Engineer: What surface of the target does this nanobody cover?

Analyst: It covers part of a beta sheet, an adjacent helix and nearby loops on the protein component of Brevibacillus ribonuclease P. The patch has exposed hydrophobic side chains in the middle, with polar and positively charged groups around them.

Engineer: Here is the target: MHRSHRLKKNEHFQSVFQRGSSAANKQFVLYSAKQEGQAAFRAGISVSKKIGNAVIRNRVKRLIREAVARLETVIPRGLDLVIIARPGVETMTLEAIEQSLLHVMKRAKVIKQAPVHNGKRG

And the starting nanobody: QVQLVESGGGLVQPGGSLRLSCAASGRSFSSYTINWVRQPPGKGLEWVSGILADGDYQTYADSVEGRFTIIRDNDKKMVYLQMTSLKTEDTAVYYCAKGKGEYGLMFYDYEGQGTQVTVSS

A model of the two together, with the target as the first chain:
């Protein structure tokens, strides 16, 4: 995940929690909030200590960043996201993580929809 | 039906510790995010900490990060706020509040009387 797509600070996570909406599946809680403008989306990632030690948590973060990068083209502009990884994610492949993220993003209504111009959902 | 009752407040010196308790009555406690909020003297409400319904994620205001710990026990219908390294700025009435559903961090509906924490030398 390119650094231009990262939420950088805890205060930005809290802003998304306060302003945004949430959706969840078995592996993730996803928070989303609209930006004031239409810049590229930004995503922050948090991994629960229940998932494992620092080595395991860092691996999970890297896999989630890669999965988000694979999904870049289906994520609308003007969104800030916070992705919370839940216990169980540490046993998953990159491909499984990507599919689970896509699933929770669909539940959150934060992916581009057909027809094309519905990207103004908010 | 669901009520939250705060307890455990008191007078402590700067640098001291307290553990606040939030006891739930009624059903569905495990379906809600719980938040701690506080009201310092003469000021508005200030969010302190939140914990998801299953306890898998917790987060804190910058002013208390590293000093306070939120803990939940869904079997006992309890949430705690373990406070350490207390400062005079932590003086407030503390409330625990039900969040909006399972994931409503920093959203809250408080109804309890709160518990007073006073940090003074």
């Amino acid at each position: 995940m390119h650094r231009s797509h990262r939420l950088k600070k805890n205060e930005h996570f809290q802003s998304v929690f306060q302003r945004g909406s949430s959706a969840a599946n078995k592996q993730f809680v996803l928070y989303s909030a609209k930006q004031e403008g239409q810049a590229a989306f930004r995503a922050g990632i948090s991994v629960s200590k229940k998932i494992g030690n620092a080595v395991i948590r860092n691996r999970v973060k890297r896999l989630i960043r890669e999965a988000v990068a694979r999904l870049e083209t289906v994520i609308p502009r003007g969104l800030d996201l916070v992705i919370i990884a839940r216990p169980g994610v540490e046993t998953m492949t990159l491909e499984a993580i990507e599919q689970s993220l896509l699933h929770v993003m669909k539940r959150a209504k934060v992916i581009k929809q057909a027809p094309v111009h519905n990207g103004k959902r908010g | 039906q669901v009520q939250l009752v705060e307890s455990g407040g008191g007078l402590v010196q700067p640098g001291g510790s307290l553990r606040l308790s939030c006891a739930a009555s009624g059903r569905s406690f495990s379906s809600y995010t719980i938040n701690w909020v506080r009201q310092p003297p003469g000021k508005g409400l200030e969010w302190v900490s939140g914990i998801l319904a299953d306890g898998d994620y917790q987060t804190y205001a910058d002013s208390v990060e590293g000093r306070f710990t939120i803990i939940r026990d869904n079997d006992k219908k309890m949430v705690y706020l373990q406070m350490t390294s207390l400062k005079t700025e932590d003086t407030a009435v503390y409330y625990c509040a039900k969040g909006k559903g399972e994931y409503g961090l920093m959203f809250y509906d408080y109804e309890g009387q709160g518990t007073q924490v006073t940090v003074s030398s």

Numbering is sequential along each chain, with no antibody scheme. How do they meet?

Analyst: Every structure and binding verdict here comes from computation rather than experiment. In the binder's CDR3 loop, Y103 lies against target A24 and V29 and makes a backbone hydrogen bond to target Y31. Binder L105, M106 and F107 cover the target helix bearing Q14, F17 and Q18. In CDR2, D54 and D56 form salt bridges with target R86 and K50 respectively, and Y57 rests on target I84.

Engineer: Taking that design as the incumbent, the best so far, what does L105→F do?

Analyst: Predicted affinity is lower. Leucine sits against target F17, whereas the mutant has no reliable bound arrangement. Phenylalanine is also hydrophobic, but its broad, rigid ring may fit this spot less well. Leucine stays.

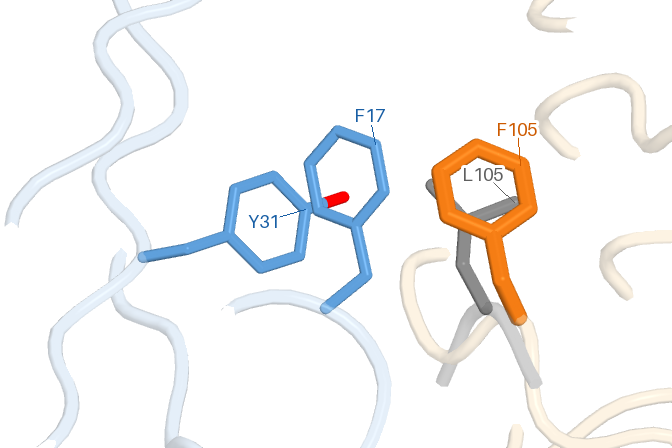
L105→F beside target F17 and Y31, with the old side chain gray, the new one orange and target residues blue. Each close-up shows one of several predicted models, with close polar atoms joined by dashes; the text goes by what most predictions agree on, which may be fewer bonds.

Engineer: What about Y57→N, T59→V and F107→Y together?

Analyst: They are predicted to weaken binding. In the incumbent, Y57 meets target I84, T59 grazes target N10 and F17, and F107 leans on target Q18. The mutant cannot be placed with confidence. Losing the ring at 57 could cost hydrophobic contact, but no replacement is isolated, and none is kept.

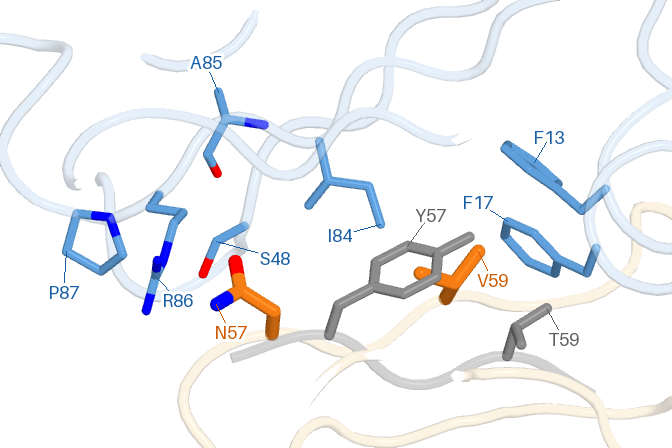
Y57→N and T59→V, with target residues including F17, S48 and I84.

Engineer: And D56→S with Y103→F?

Analyst: Predicted affinity is much lower, and the mutant's position is uncertain. Serine lacks the charge that pairs D56 with target K50, while phenylalanine removes the hydroxyl from the ring lying over target A24 and V29. Either loss could matter. The incumbent stands.

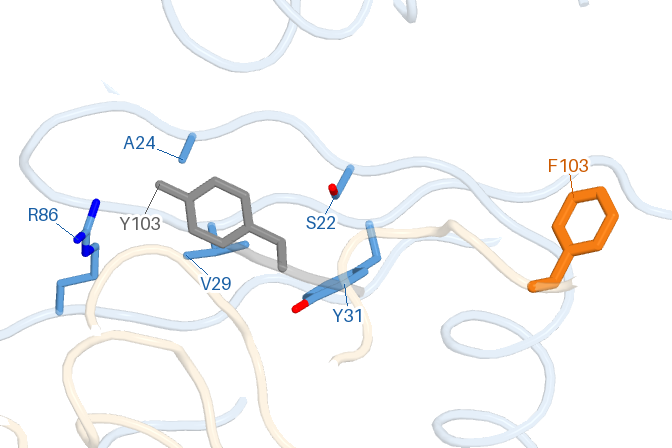
Y103→F laid onto the earlier pose, near target A24, V29 and Y31.

Engineer: How does Y103→R fare alone?

Analyst: It is predicted to weaken binding greatly, so tyrosine stays. The ring offers a flat face to target A24 and V29 on the sheet. No dependable complex emerges with arginine, and I infer that a flexible, charged chain is a poor substitute on that nonpolar patch.

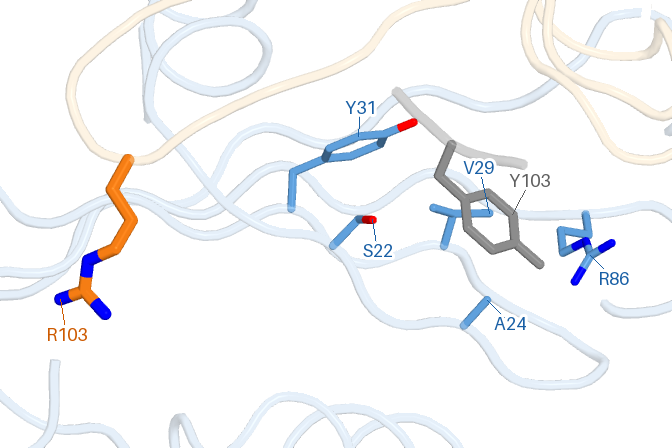
Y103→R laid onto the earlier pose, near target A24, V29, Y31 and R86.

Engineer: What happens with Y57→M and T59→M?

Analyst: Predicted affinity is far lower, and the pair is dropped. Methionine replaces both the ring against target I84 and the small threonine that only brushes target N10 and F17. Lost ring contact or added bulk might be responsible, but there is no trustworthy mutant structure to tell.

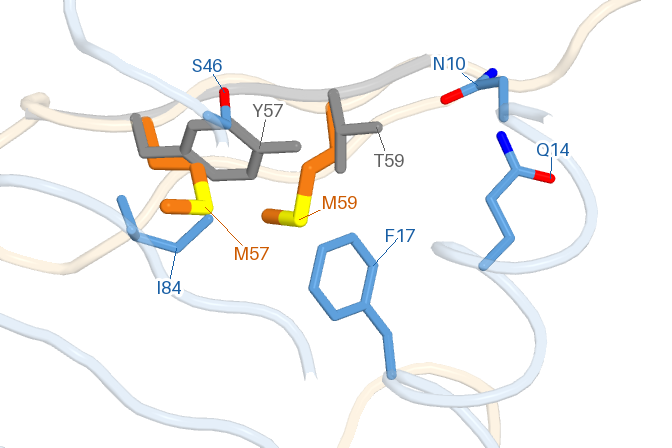
Y57→M and T59→M laid onto the earlier pose, near target N10, F17 and I84.

Engineer: What about S28→G with Q58→E?

Analyst: Predicted affinity is higher, and this mutant becomes the incumbent. Neither position, in CDR1 and CDR2 respectively, touches the target consistently before or after, so contacts do not explain the gain. Glycine's backbone freedom or an extra negative charge near a basic protein might contribute.

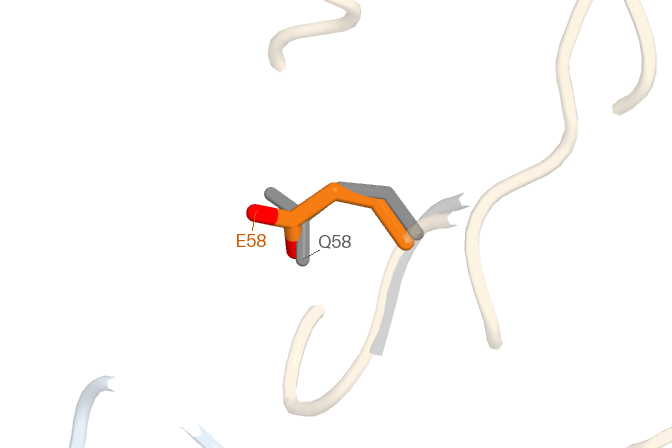
Q58→E, with no target residue close enough to be drawn.

Engineer: On that background, what does M106→L do?

Analyst: Predicted affinity is about the same. Leucine lies against target Q14, F17 and Q18 just as methionine does, suggesting that this helix face accepts either shape. Elsewhere, binder D62 settles against target N10. Without a clear gain, methionine stays.

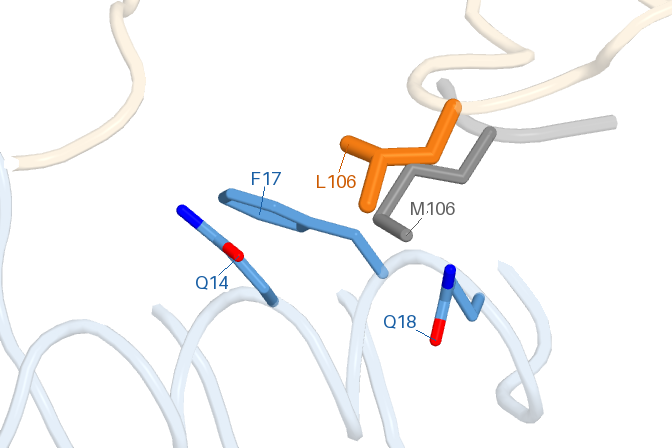
M106→L with target Q14, F17 and Q18.

Engineer: And Y57→F with M106→P?

Analyst: That pair is predicted to weaken binding sharply and is set aside. The incumbent's Y57 touches target F17, S46 and I84 and hydrogen-bonds to S46. Phenylalanine has no hydroxyl to offer, and proline could distort CDR3 where M106 meets the target helix. Both explanations are tentative, as the mutant has no convincing placement.

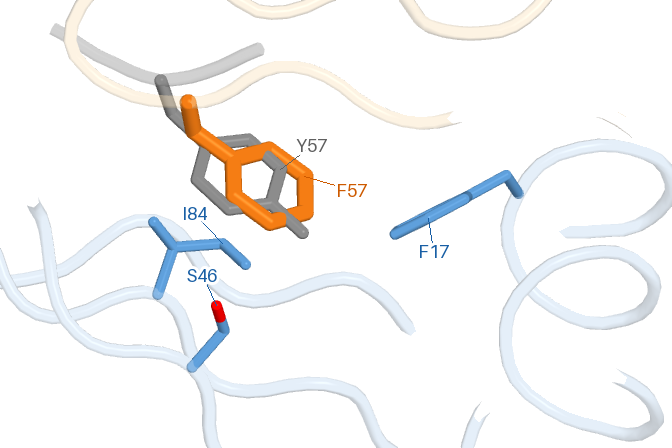
Y57→F with target F17, S46 and I84.

Engineer: How does F107→Q fare?

Analyst: It is predicted to strengthen binding and is carried forward. Phenylalanine simply rests on target Q18. Glutamine keeps that contact and adds hydrogen bonds to the backbone of target F17, Q18 and G20. Helix ends often expose unpaired backbone groups, which probably explains why an amide suits this spot. Elsewhere, binder Y60 gains a backbone hydrogen bond to target N10, and L105 reaches target Y31.

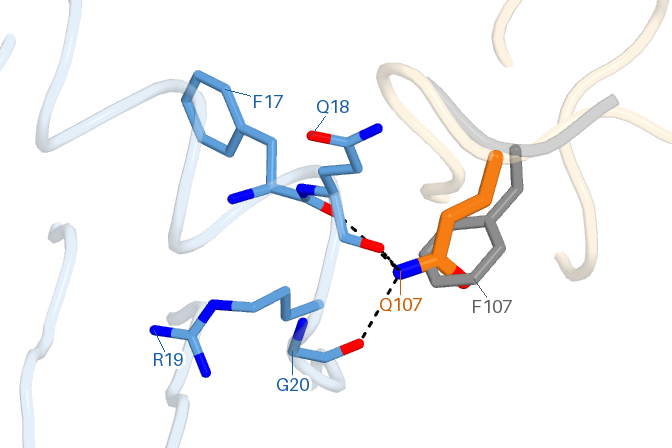
F107→Q with target F17, Q18, R19 and G20.

Engineer: What comes of D56→L, L105→F and Q107→L?

Analyst: Predicted affinity is much lower. L56 touches target K50 and P87 but loses aspartate's backbone hydrogen bond to target S48. F105 retains target F17 and Y31, while L107 gives up glutamine's hydrogen bonds and makes no lasting contact. Binder Y103 also stops resting on target Y31. Lost polar bonds are a plausible cause, though the effects cannot be separated. The incumbent remains.

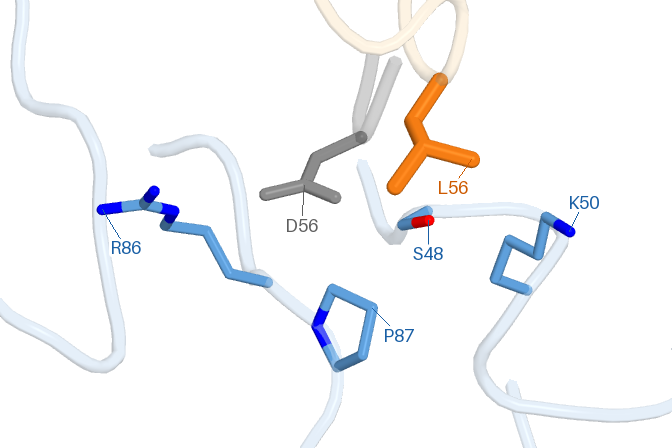
D56→L with target S48, K50, R86 and P87.

Engineer: What about G55→E, Y103→N and M106→S?

Analyst: Together they are predicted to weaken binding severely, so none is retained. In the incumbent, G55 makes a backbone hydrogen bond to target K50, Y103 covers the target sheet and M106 covers the helix. The mutant's binding mode is unresolved. Shorter side chains may leave those surfaces bare, and replacing glycine may strain the CDR2 turn.

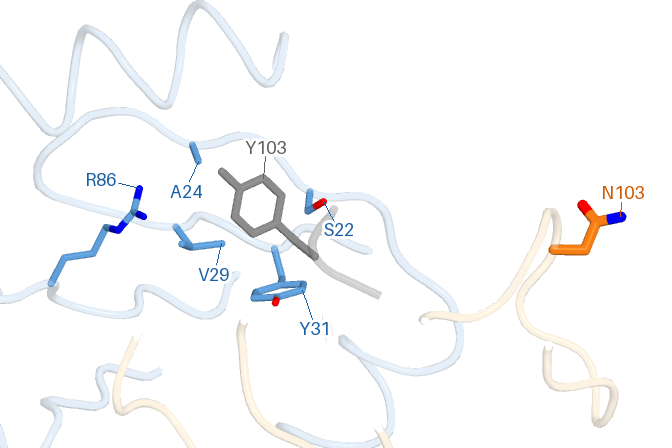
Y103→N laid onto the earlier pose, near target A24, V29 and Y31.

Engineer: And Y57→W with Y103→E?

Analyst: Predicted affinity is far lower, with no reliable complex to inspect. Tryptophan may be too large where Y57 meets target S46 and I84. Glutamate would put a charge where Y103 lies on target A24, V29 and Y31. Either could account for the result, and both tyrosines stay.

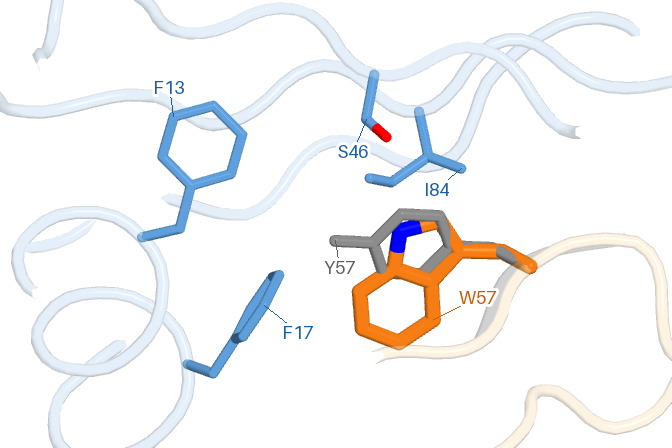
Y57→W laid onto the earlier pose, near target F13, F17, S46 and I84.

Engineer: What happens with S31→N, T33→A and E58→D?

Analyst: Predicted affinity is higher, making this mutant the incumbent. These binder positions, 31 and 33 in CDR1 and 58 in CDR2, have no persistent target contact in either version, and binder Y60 even loses its backbone hydrogen bond to target N10. The contacts leave the gain unexplained, although an indirect effect on loop shape is possible.

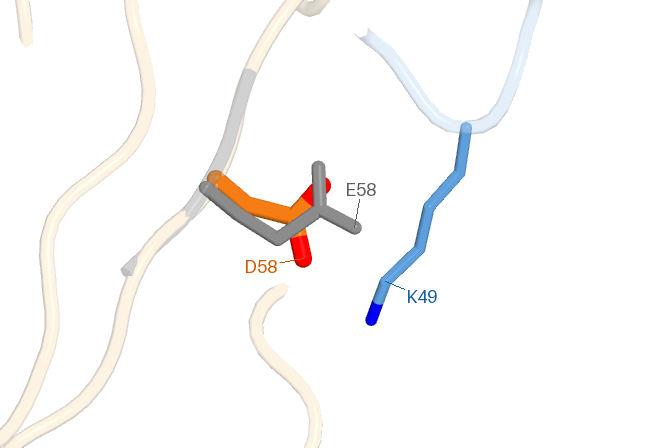
E58→D with target K49.

Engineer: From there, what does M106→Q do?

Analyst: It leaves predicted affinity essentially unchanged. Glutamine keeps methionine's contact with target Q18, loses target F17 and hydrogen-bonds to target Q14. Meanwhile binder Y57 reaches target F17, T59 hydrogen-bonds to target Q14, and Y60 regains its bond to target N10. The new interactions may just offset lost hydrophobic contact. The incumbent keeps methionine.

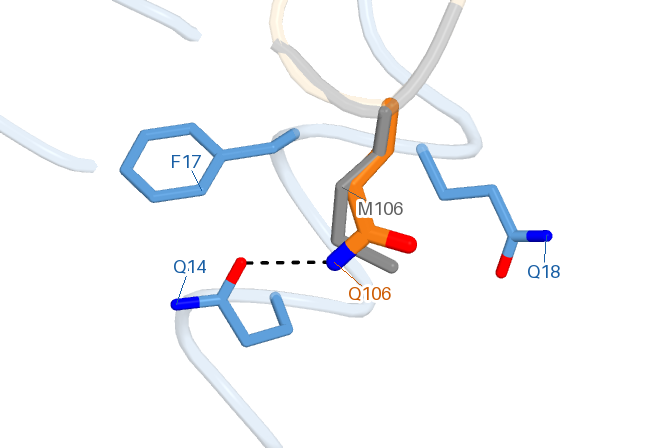
M106→Q with target Q14, F17 and Q18.

Engineer: How about L105→W?

Analyst: This replacement is predicted to weaken binding greatly and is dropped. Tryptophan still touches target F17, and binder D56 gains a salt bridge with target R86. However, Y103 no longer lies against target Y31, and Q107 loses its hydrogen bond to the backbone of target F17. The bulky ring seems to keep its own contact at its neighbours' expense.

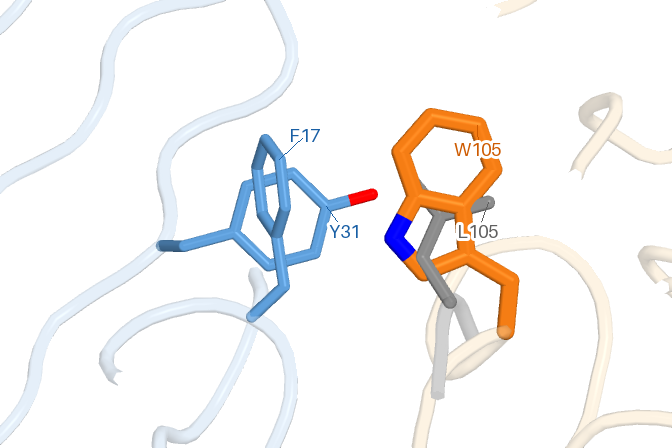
L105→W with target F17 and Y31.

Engineer: What do D56→Q, Y57→F and Q107→P give?

Analyst: Much lower predicted affinity, so the incumbent holds. They remove the charge facing target K50, the hydroxyl beside target S46 and the amide that bonds to the end of the target helix. The mutant cannot be positioned reliably, and any of those polar losses could contribute.

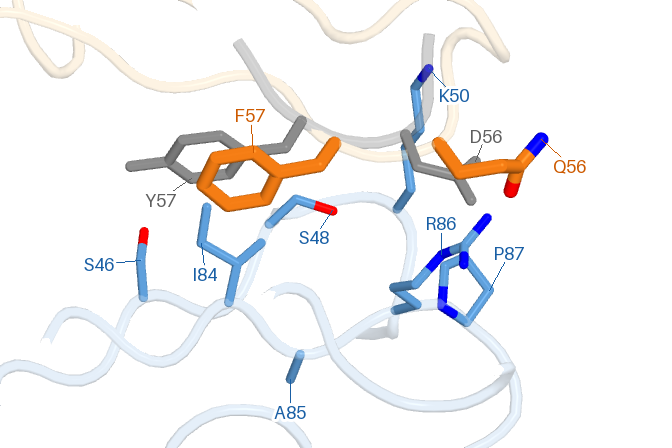
Y57→F and D56→Q, with target residues including S46, S48, K50 and I84.

Engineer: And L105→V?

Analyst: Predicted affinity is far lower, and no convincing bound structure emerges. Valine is shorter and branches nearer the backbone, so it may fail to reach target F17 as leucine does. Since phenylalanine and tryptophan also fare worse, this position appears to depend on size and shape as well as hydrophobicity. Leucine stays.

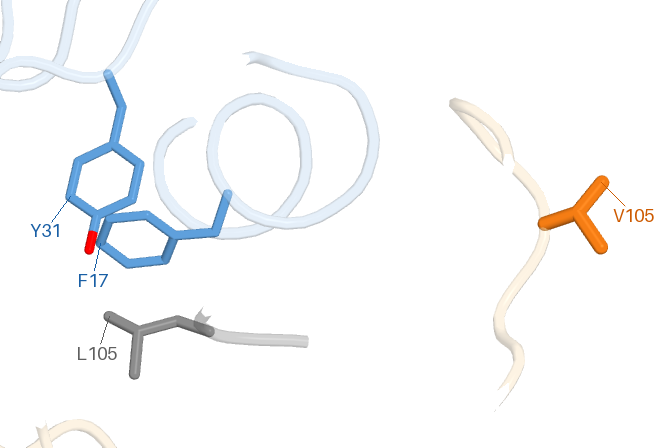
L105→V laid onto the earlier pose, near target F17 and Y31.

Engineer: What about L52→F with D56→A?

Analyst: The pair is predicted to weaken binding substantially and is not kept. In CDR2, L52 only skims target V29 and Y31, whereas F52 presses against target F17, Y31 and V82. But A56 merely grazes target S46, losing aspartate's links to target S48, K50 and P87. The binder shifts, and Y103 stops resting on target Y31. Added bulk, lost anchoring or both could drive that movement.

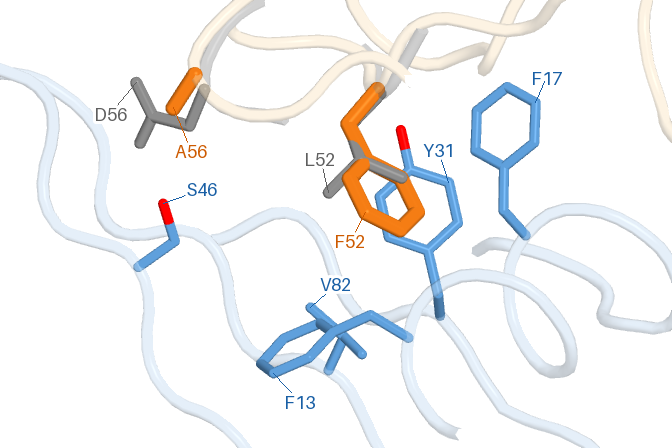
L52→F and D56→A, with the old binder laid onto the new pose, near target F17, Y31, S46 and V82.

Engineer: Which design ranks best overall?

Analyst: The one carrying S28→G, S31→N, T33→A, Q58→D (by way of glutamate) and F107→Q. Its predicted affinity is much higher than the starting design's, and its interface is modelled with confidence.

Its sequence is: QVQLVESGGGLVQPGGSLRLSCAASGRGFSNYAINWVRQPPGKGLEWVSGILADGDYDTYADSVEGRFTIIRDNDKKMVYLQMTSLKTEDTAVYYCAKGKGEYGLMQYDYEGQGTQVTVSS

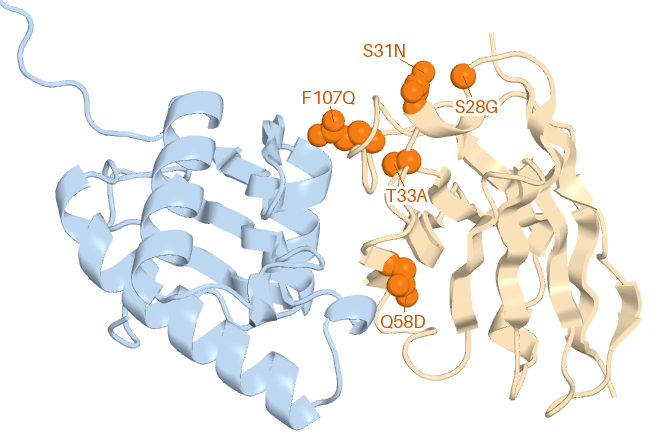
The whole final complex, with the target pale blue, the binder pale orange and side chains that differ from the start as orange spheres.

Engineer: So what does this target want from a binder?

Analyst: The predictions favor a closely fitted hydrophobic centre with polar contacts around it. In CDR3, that means tyrosine at 103 over target A24, V29 and Y31, leucine at 105 against target F17, and glutamine at 107 bonding to the backbone where the target helix ends. Position 106 is more tolerant, accepting methionine, leucine or glutamine.

In CDR2, they favor aspartates at 54 and 56 facing target R86 and K50, glycine at 55, and tyrosine at 57 against target S46, S48 and I84. That advice is less certain, because 54 is never varied and the others change only in combinations. Framework W47 and D62, also unvaried, meet target Q14 and N10. The replacements at binder 28, 31, 33 and 58 are favored only as groups, without a contact to explain them.

The predictions argue against arginine at 103 and against either an aromatic ring or valine at 105. They also disfavor combinations that remove the charge at 56, either interface tyrosine or the amide at 107, or that put proline at 106 or 107.